# Reading a minibinder interface on myosin-XV

A tyrosine sits in the middle of a helical patch on the MyTH4 domain of human unconventional myosin-XV, offering a ring to pack against and a hydroxyl for hydrogen bonding. This domain is the target for a series of variants of a 78-residue minibinder. Every structure and outcome here is a model's prediction, not a laboratory measurement.

Target sequence: MLTVPLRTPLTQLPAEHHAEAVSIFKLILRFMGDPHLHGARENIFGNYIVQKGLAVPELRDEILAQLANQVWHNHNAHNAERGWLLLAACLSGFAPSPCFNKYLLKFVSDYGRNGFQAVCQHRLMQAMGRAQQQGSGAARTLPPTQLEWTATY

Starting binder: MRTQREIEAEVLAIFDEFMRRAVRGYREGLSDEDFEELVRLFNRLRRAGAAEDVVDLLEEELAIFRRRLRAAKRRRND

The tyrosine is target Y48. From binder helix 1, F15 and M19 lie against it, while V23, Y26 and R27 gather around target A55. From helix 3, L57 and E61 also meet the tyrosine, and D53 pairs with target R30 and R41. All changes are made in the binder, on the best design so far, called the parent sequence.

## Design 1

Problem: What happens with V23Y in helix 1, A51E in a loop and V54M in helix 3?

Solution: The model finds binding far less likely, so the parent sequence stays. Binder V23 rests on target Q51 and A55, V54 rests on target I44, and A51 grazes target R41. The variant has no reliable placement. Larger side chains may crowd the two valine sites, but no change is tested alone.

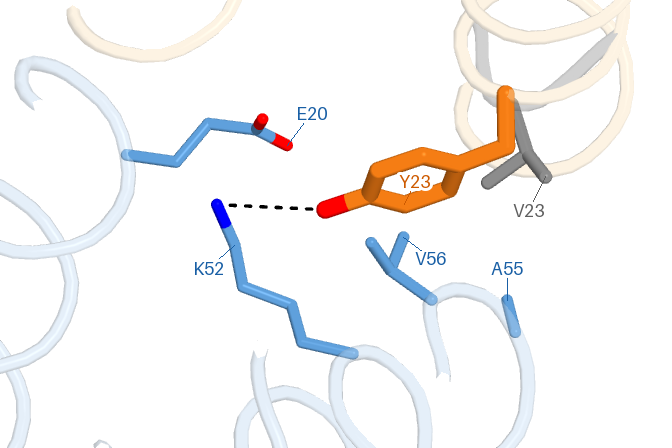
V23Y near target E20, K52, A55 and V56, with the old binder overlaid on the new pose, the old side chain gray, the new one orange and target residues blue. Here and below, any dashes link polar atoms that lie close in one sampled model; the description keeps to bonds found in a majority of the models.

## Design 2

Problem: How do L12M, F15Y and Y26H, all in helix 1, fare?

Solution: This design is more likely to bind, by the model, and becomes the parent sequence. Where L12 only brushes target I44, the longer M12 lies across A40, N43 and I44. Binder Y15 keeps its ring on I44 and adds hydrogen bonds to target Q51 and the backbone of I44 and Y48. H26 retains the contact with target A55. Both packing and hydrogen bonding could contribute.

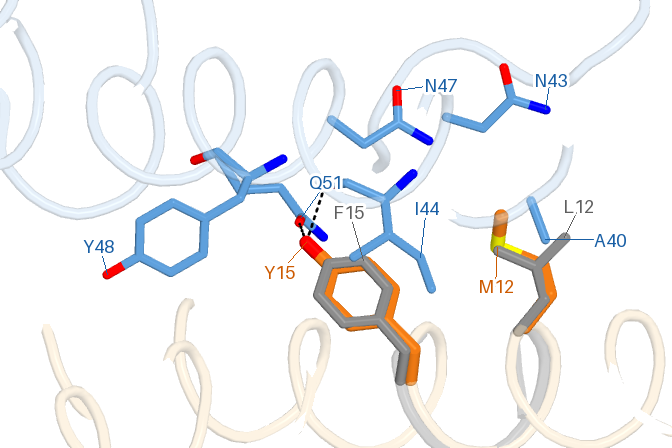
F15Y and L12M beside target A40, N43, I44, Y48 and Q51.

## Design 3

Problem: What follows from M19T in helix 1 with V54F and L57V in helix 3?

Solution: Predicted binding becomes much less likely, and the changes are dropped. In the parent sequence, M19 covers target Y48 and Q51, V54 meets target I44, and L57 touches target L27, F45 and Y48. No convincing complex emerges afterward. Shrinking two side chains while enlarging a third plausibly spoils the hydrophobic fit.

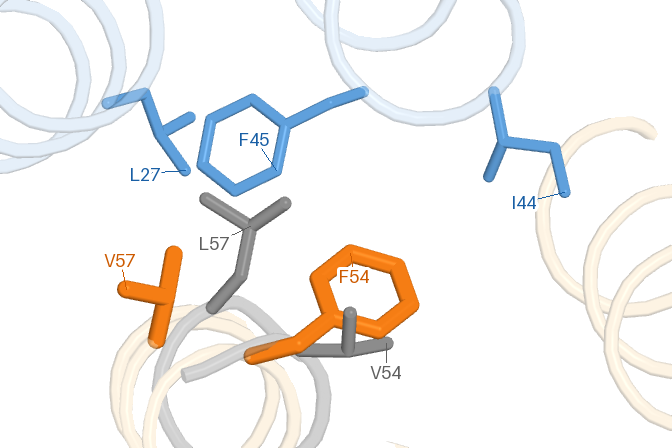
V54F and L57V near target L27, I44 and F45, with the old binder overlaid on the new pose.

## Design 4

Problem: Where do Y15L, V23I and E61W lead?

Solution: The design is far less likely to bind in the model and is set aside. Leucine cannot make the hydrogen bonds of binder Y15. Tryptophan replaces an acid that hydrogen-bonds to target Y48 and forms a salt bridge with K52, while isoleucine adds bulk beside target A55. With no dependable pose, the blame cannot be divided.

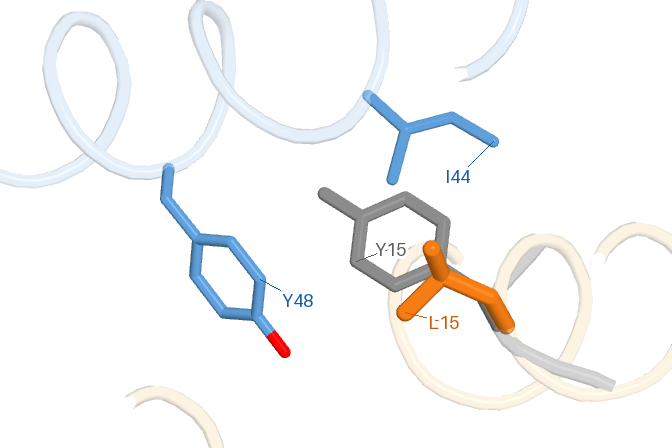
Y15L near target I44 and Y48, with the old binder overlaid on the new pose.

## Design 5

Problem: What does E8L do by itself, early in helix 1?

Solution: It makes binding far less likely, by the model, so E8 stays. The glutamate lies against target A40, whereas the leucine variant finds no settled position. That modest contact does not explain so large an effect. Negative charge may matter here, perhaps because target R41 is next to A40.

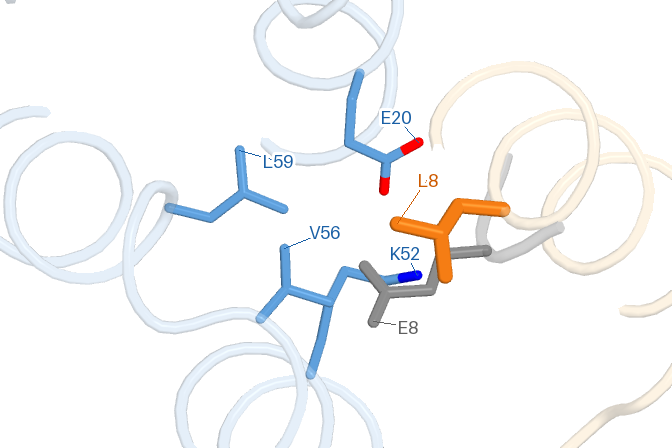
E8L with target E20, K52, V56 and L59, the old binder overlaid on the new pose.

## Design 6

Problem: How does the model judge Y15M, H26R and E61M?

Solution: It rates binding much less likely, and nothing carries forward. The methionines remove the binder's ring on target I44 and its acid at target Y48 and K52, while arginine replaces the histidine beside target A55. The binder cannot be placed with confidence. Flexible nonpolar chains are probably poor substitutes for directional polar contacts.

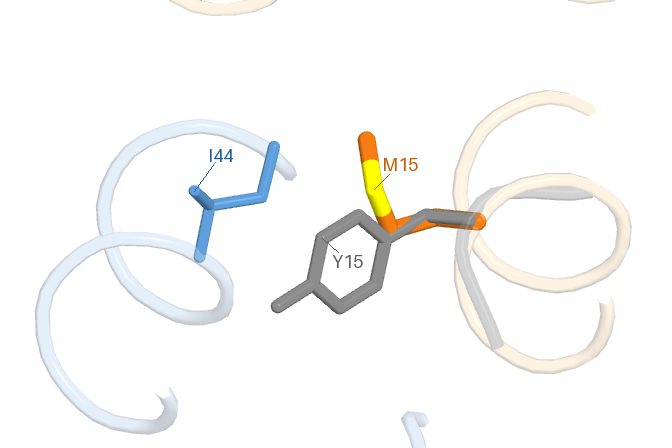
Y15M near target I44, with the old binder overlaid on the new pose.

## Design 7

Problem: What comes of the loop change A51Q?

Solution: Binding is slightly more likely in the prediction, making this the parent sequence. Alanine hardly reaches target R41. The longer glutamine lies against it and forms a hydrogen bond, which plausibly accounts for the small gain.

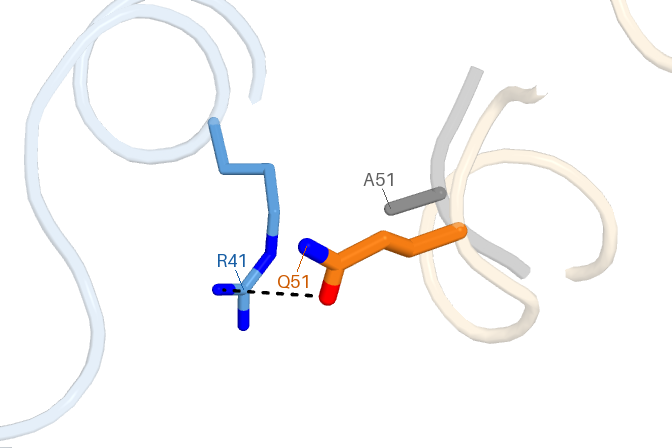
A51Q beside target R41.

## Design 8

Problem: What if Q51A restores the alanine, alongside R70E in helix 3 and D78Q at the tail?

Solution: By the model, the design is a little more likely to bind, and all three changes are kept. Binder A51 touches target R41 without the hydrogen bond, so that bond appears dispensable. Positions 70 and 78 have no lasting target contact before or after, leaving the gain unexplained.

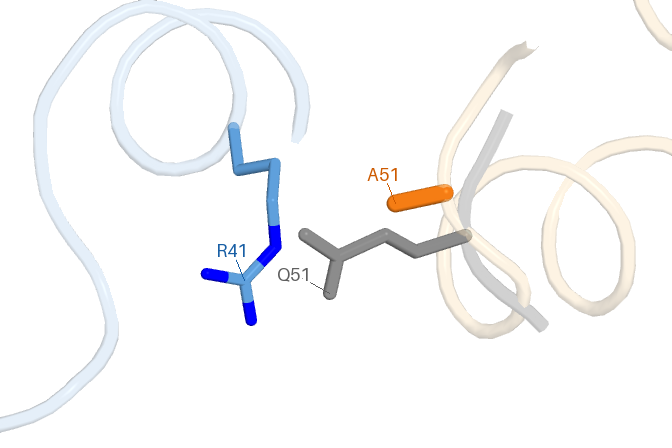
Q51A beside target R41.

## Design 9

Problem: What is the effect of H26L with the helix 3 changes L57Y and I64Y?

Solution: The computed likelihood of binding falls sharply, and the parent sequence stands. There, H26 hydrogen-bonds to target K52 and touches A55 and V56, L57 nestles among target L27, F45 and Y48, and I64 meets target E20. The variant gives no trustworthy pose. Tyrosine may be too large at 57, though either other change could contribute.

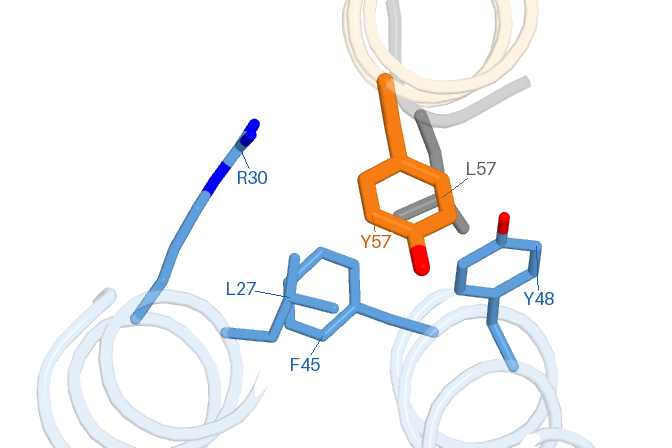
L57Y near target L27, R30, F45 and Y48, with the old binder overlaid on the new pose.

## Design 10

Problem: How does a design with E8I, V23H and L57F compare?

Solution: It is predicted to be far less likely to bind and is discarded. No clear arrangement replaces the old one. Losing the acid beside target A40 echoes design 5 and might suffice. The new rings may also fit poorly against target Q51 and A55, or among target L27, F45 and Y48.

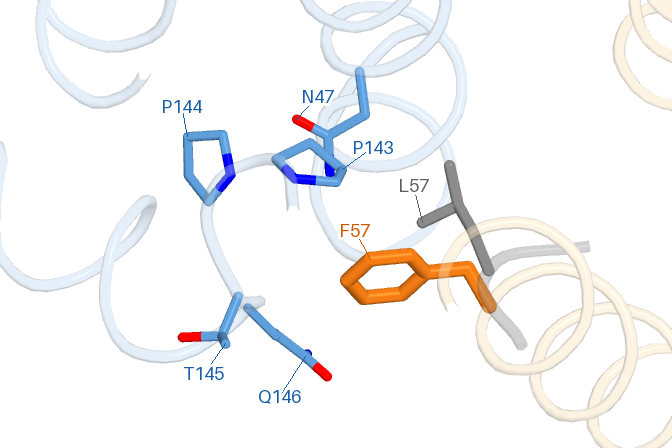
L57F with target N47, P143, P144, T145 and Q146, the old binder overlaid on the new pose.

## Design 11

Problem: What results from M12Y, H26I and D53Q?

Solution: Binding is much less likely, by the model, and the changes are not kept. The binder sits differently. Y12 leaves target A40 and I44 for D34, H36 and R41, while I26 moves from target K52, A55 and V56 to Y48 and Q51. Binder Q53 merely grazes target R30, losing the salt bridges to R30 and R41. Removing that charge may release an anchor, though the change is not isolated.

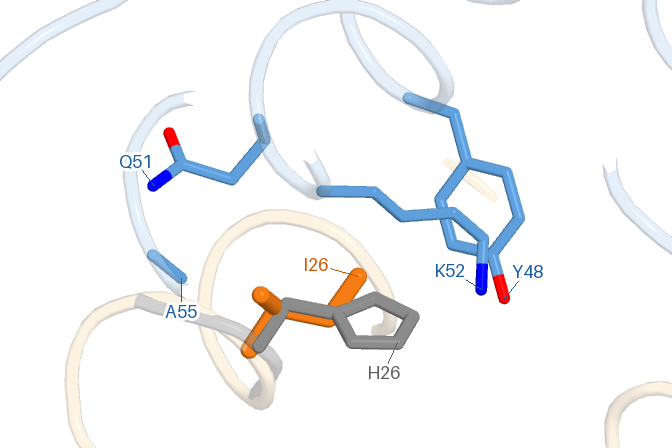
H26I near target Y48, Q51, K52 and A55, with the old binder overlaid on the new pose.

## Design 12

Problem: What does F65L in helix 3 do?

Solution: The model makes binding slightly more likely, and L65 joins the parent sequence. Neither side chain holds a contact with the target, and binder H26 loses its hydrogen bond to target K52. The contacts do not account for the gain.

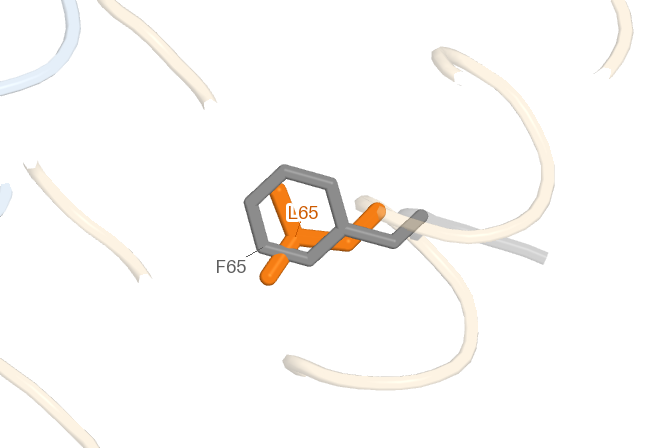
F65L, with no target residue close enough to draw.

## Design 13

Problem: Where do E8D, Y15F and R27Q in helix 1 leave the design?

Solution: It is about as likely to bind as before, by the model, so the parent sequence stays. D8 still meets target A40. F15 gives up the backbone hydrogen bonds but lies against target I44, N47 and Y48, and Q27 bonds to the backbone of target L54. The ring at 15 may matter more than its hydroxyl.

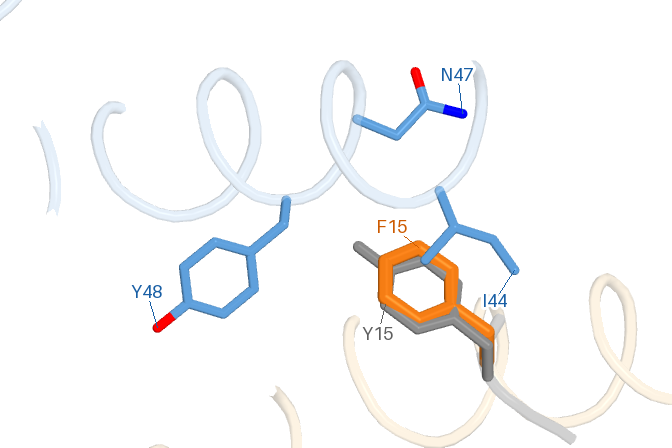
Y15F beside target I44, N47 and Y48.

## Design 14

Problem: And R27Q alone?

Solution: The predicted chance of binding hardly moves, and R27 remains. Arginine touches target A55 and P57 but lies near the like-charged R60. Glutamine removes that charge, keeps A55 and bonds to the target's L54 backbone. Elsewhere, binder H26 regains its bond to target K52 while V23 loses target Q51. These shifts may offset one another.

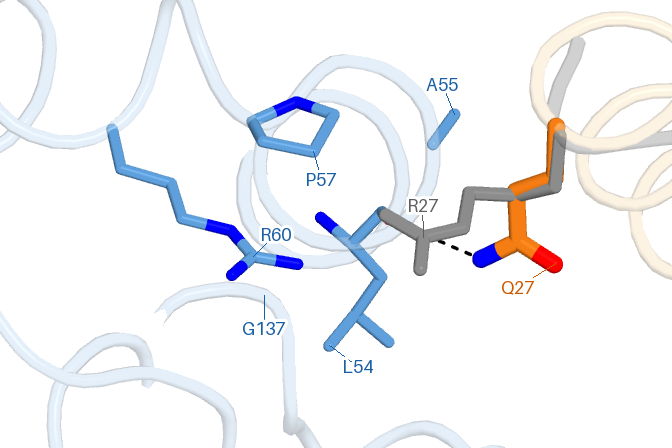
R27Q among target L54, A55, P57, R60 and G137.

## Design 15

Problem: What happens when R27N joins E60Q and R68K in helix 3?

Solution: The model sees binding as about equally likely, and the parent sequence is retained. N27 only skims target L54 and A55, and binder position 60 skims target S23 either way. K68 loses the arginine's hydrogen bond to target H17 and salt bridge to E20. These outer contacts seem to carry little weight.

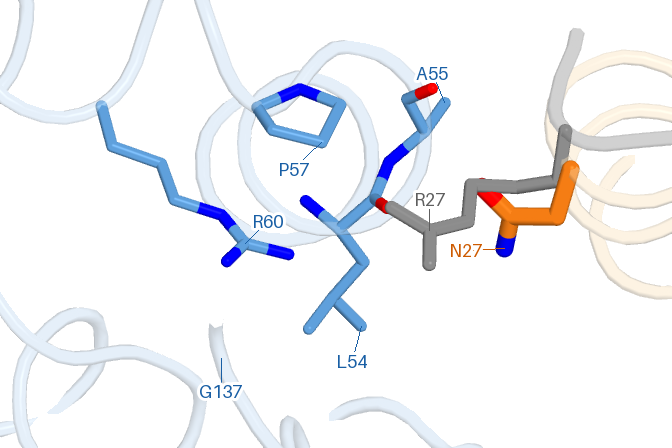
R27N among target L54, A55, P57, R60 and G137.

## Design 16

Problem: How does L57V fare on its own?

Solution: Binding is neither clearly more nor less likely in the model, so L57 stays. Valine still reaches target L27, F45 and Y48, although binder Y15 loses its bond to the target's I44 backbone. The drop in design 3 therefore probably involves M19T, V54F or the combination.

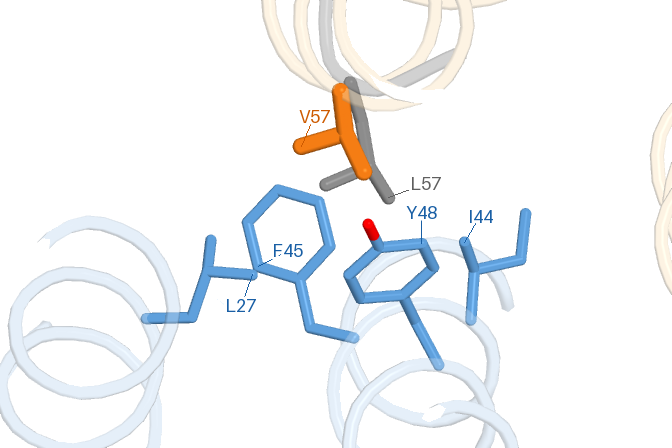
L57V beside target L27, I44, F45 and Y48.

## Design 17

Problem: What do Y15G, V23N and R27A do together?

Solution: They make modelled binding far less likely and are dropped. The binder shifts, G15 makes no lasting contact, and M12 leaves target A40 and I44. N23 bonds to the backbone of target A55 and A139, and A27 meets target R140, but these gains do not compensate. Glycine removes the ring and may loosen helix 1, making it a plausible cause.

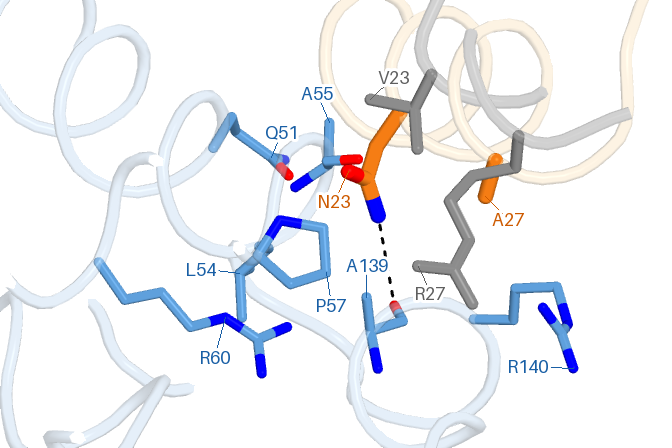
V23N and R27A near target Q51, L54, A55, A139 and R140.

## Design 18

Problem: What is the outcome of E8D, E10D and H26Y in helix 1?

Solution: The likelihood of binding is essentially level, by the model, and the parent sequence holds. D8 keeps target A40, and position 10 stays off the interface. Y26 keeps target A55 and V56 and bonds to K52. Since reversals at 15 and 26 are each tolerated, M12 may explain design 2, although no variant isolates it.

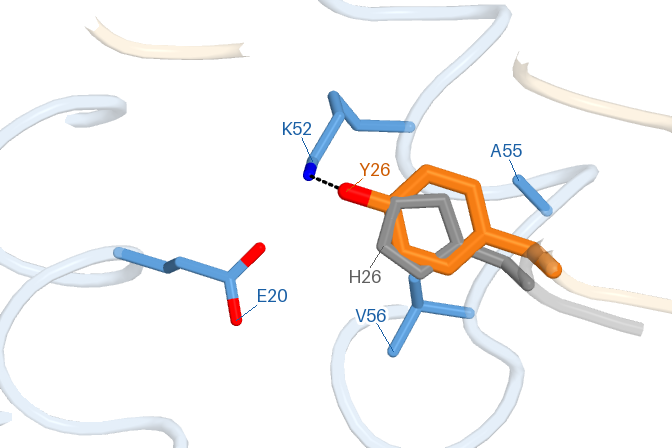
H26Y near target E20, K52, A55 and V56.

## Design 19

Problem: What follows from E8M, M19V and R27V?

Solution: The model judges the design much less likely to bind, and it is set aside. M8 touches target A40 but lacks the charge. V19 keeps target Q51 and trades Y48 for P143, while V27 scarcely reaches target A55. Other changes at 27 are tolerated, so the lost acid and the lost packing on Y48 are the likelier causes.

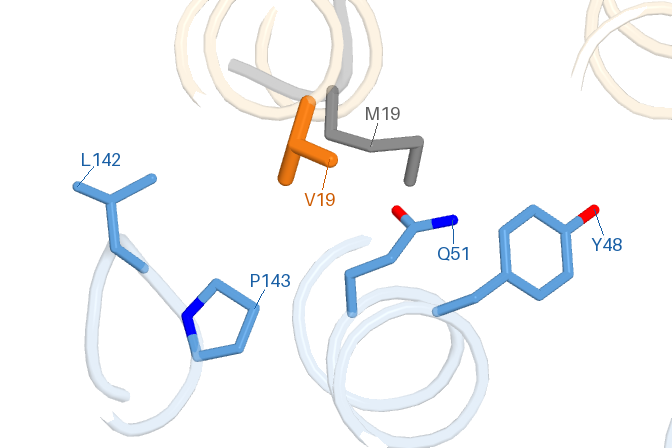
M19V near target Y48, Q51, L142 and P143.

## What the target wants

The best overall is design 12, carrying L12M, F15Y, Y26H, F65L, R70E and D78Q. By the model, it is far more likely to bind than the start.

Final binder: MRTQREIEAEVMAIYDEFMRRAVRGHREGLSDEDFEELVRLFNRLRRAGAAEDVVDLLEEELAILRRRLEAAKRRRNQ

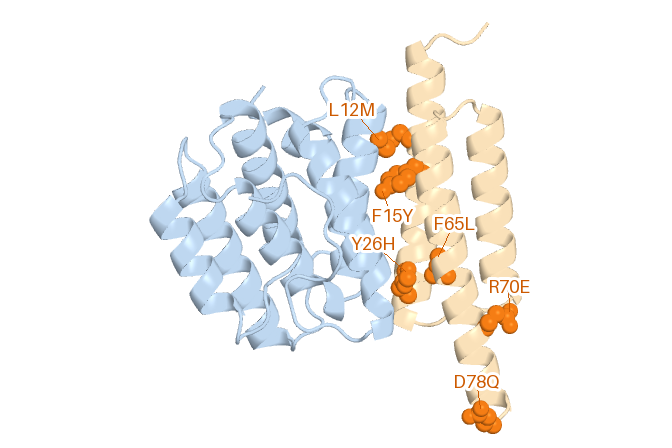
The final complex, with the target pale blue, the binder pale orange and side chains that differ from the start as orange spheres.

The predictions favor close hydrophobic packing around target I44 and Y48. On the binder, that means methionines at 12 and 19, tyrosine or phenylalanine at 15, compact valines at 23 and 54, and leucine or valine at 57. They also favor acids around this core: glutamate or aspartate at 8, D53 facing target R30 and R41, and E61 facing target Y48 and K52. Binder position 26 accepts histidine or tyrosine, and 27 accepts arginine, glutamine or asparagine.

The clearest thing to avoid is a hydrophobic residue at binder position 8. On the weaker evidence of combined changes, the predictions also disfavor removing the ring at 15, shortening 19, adding bulk at 23, 54 or 57, and neutralizing 53 or 61.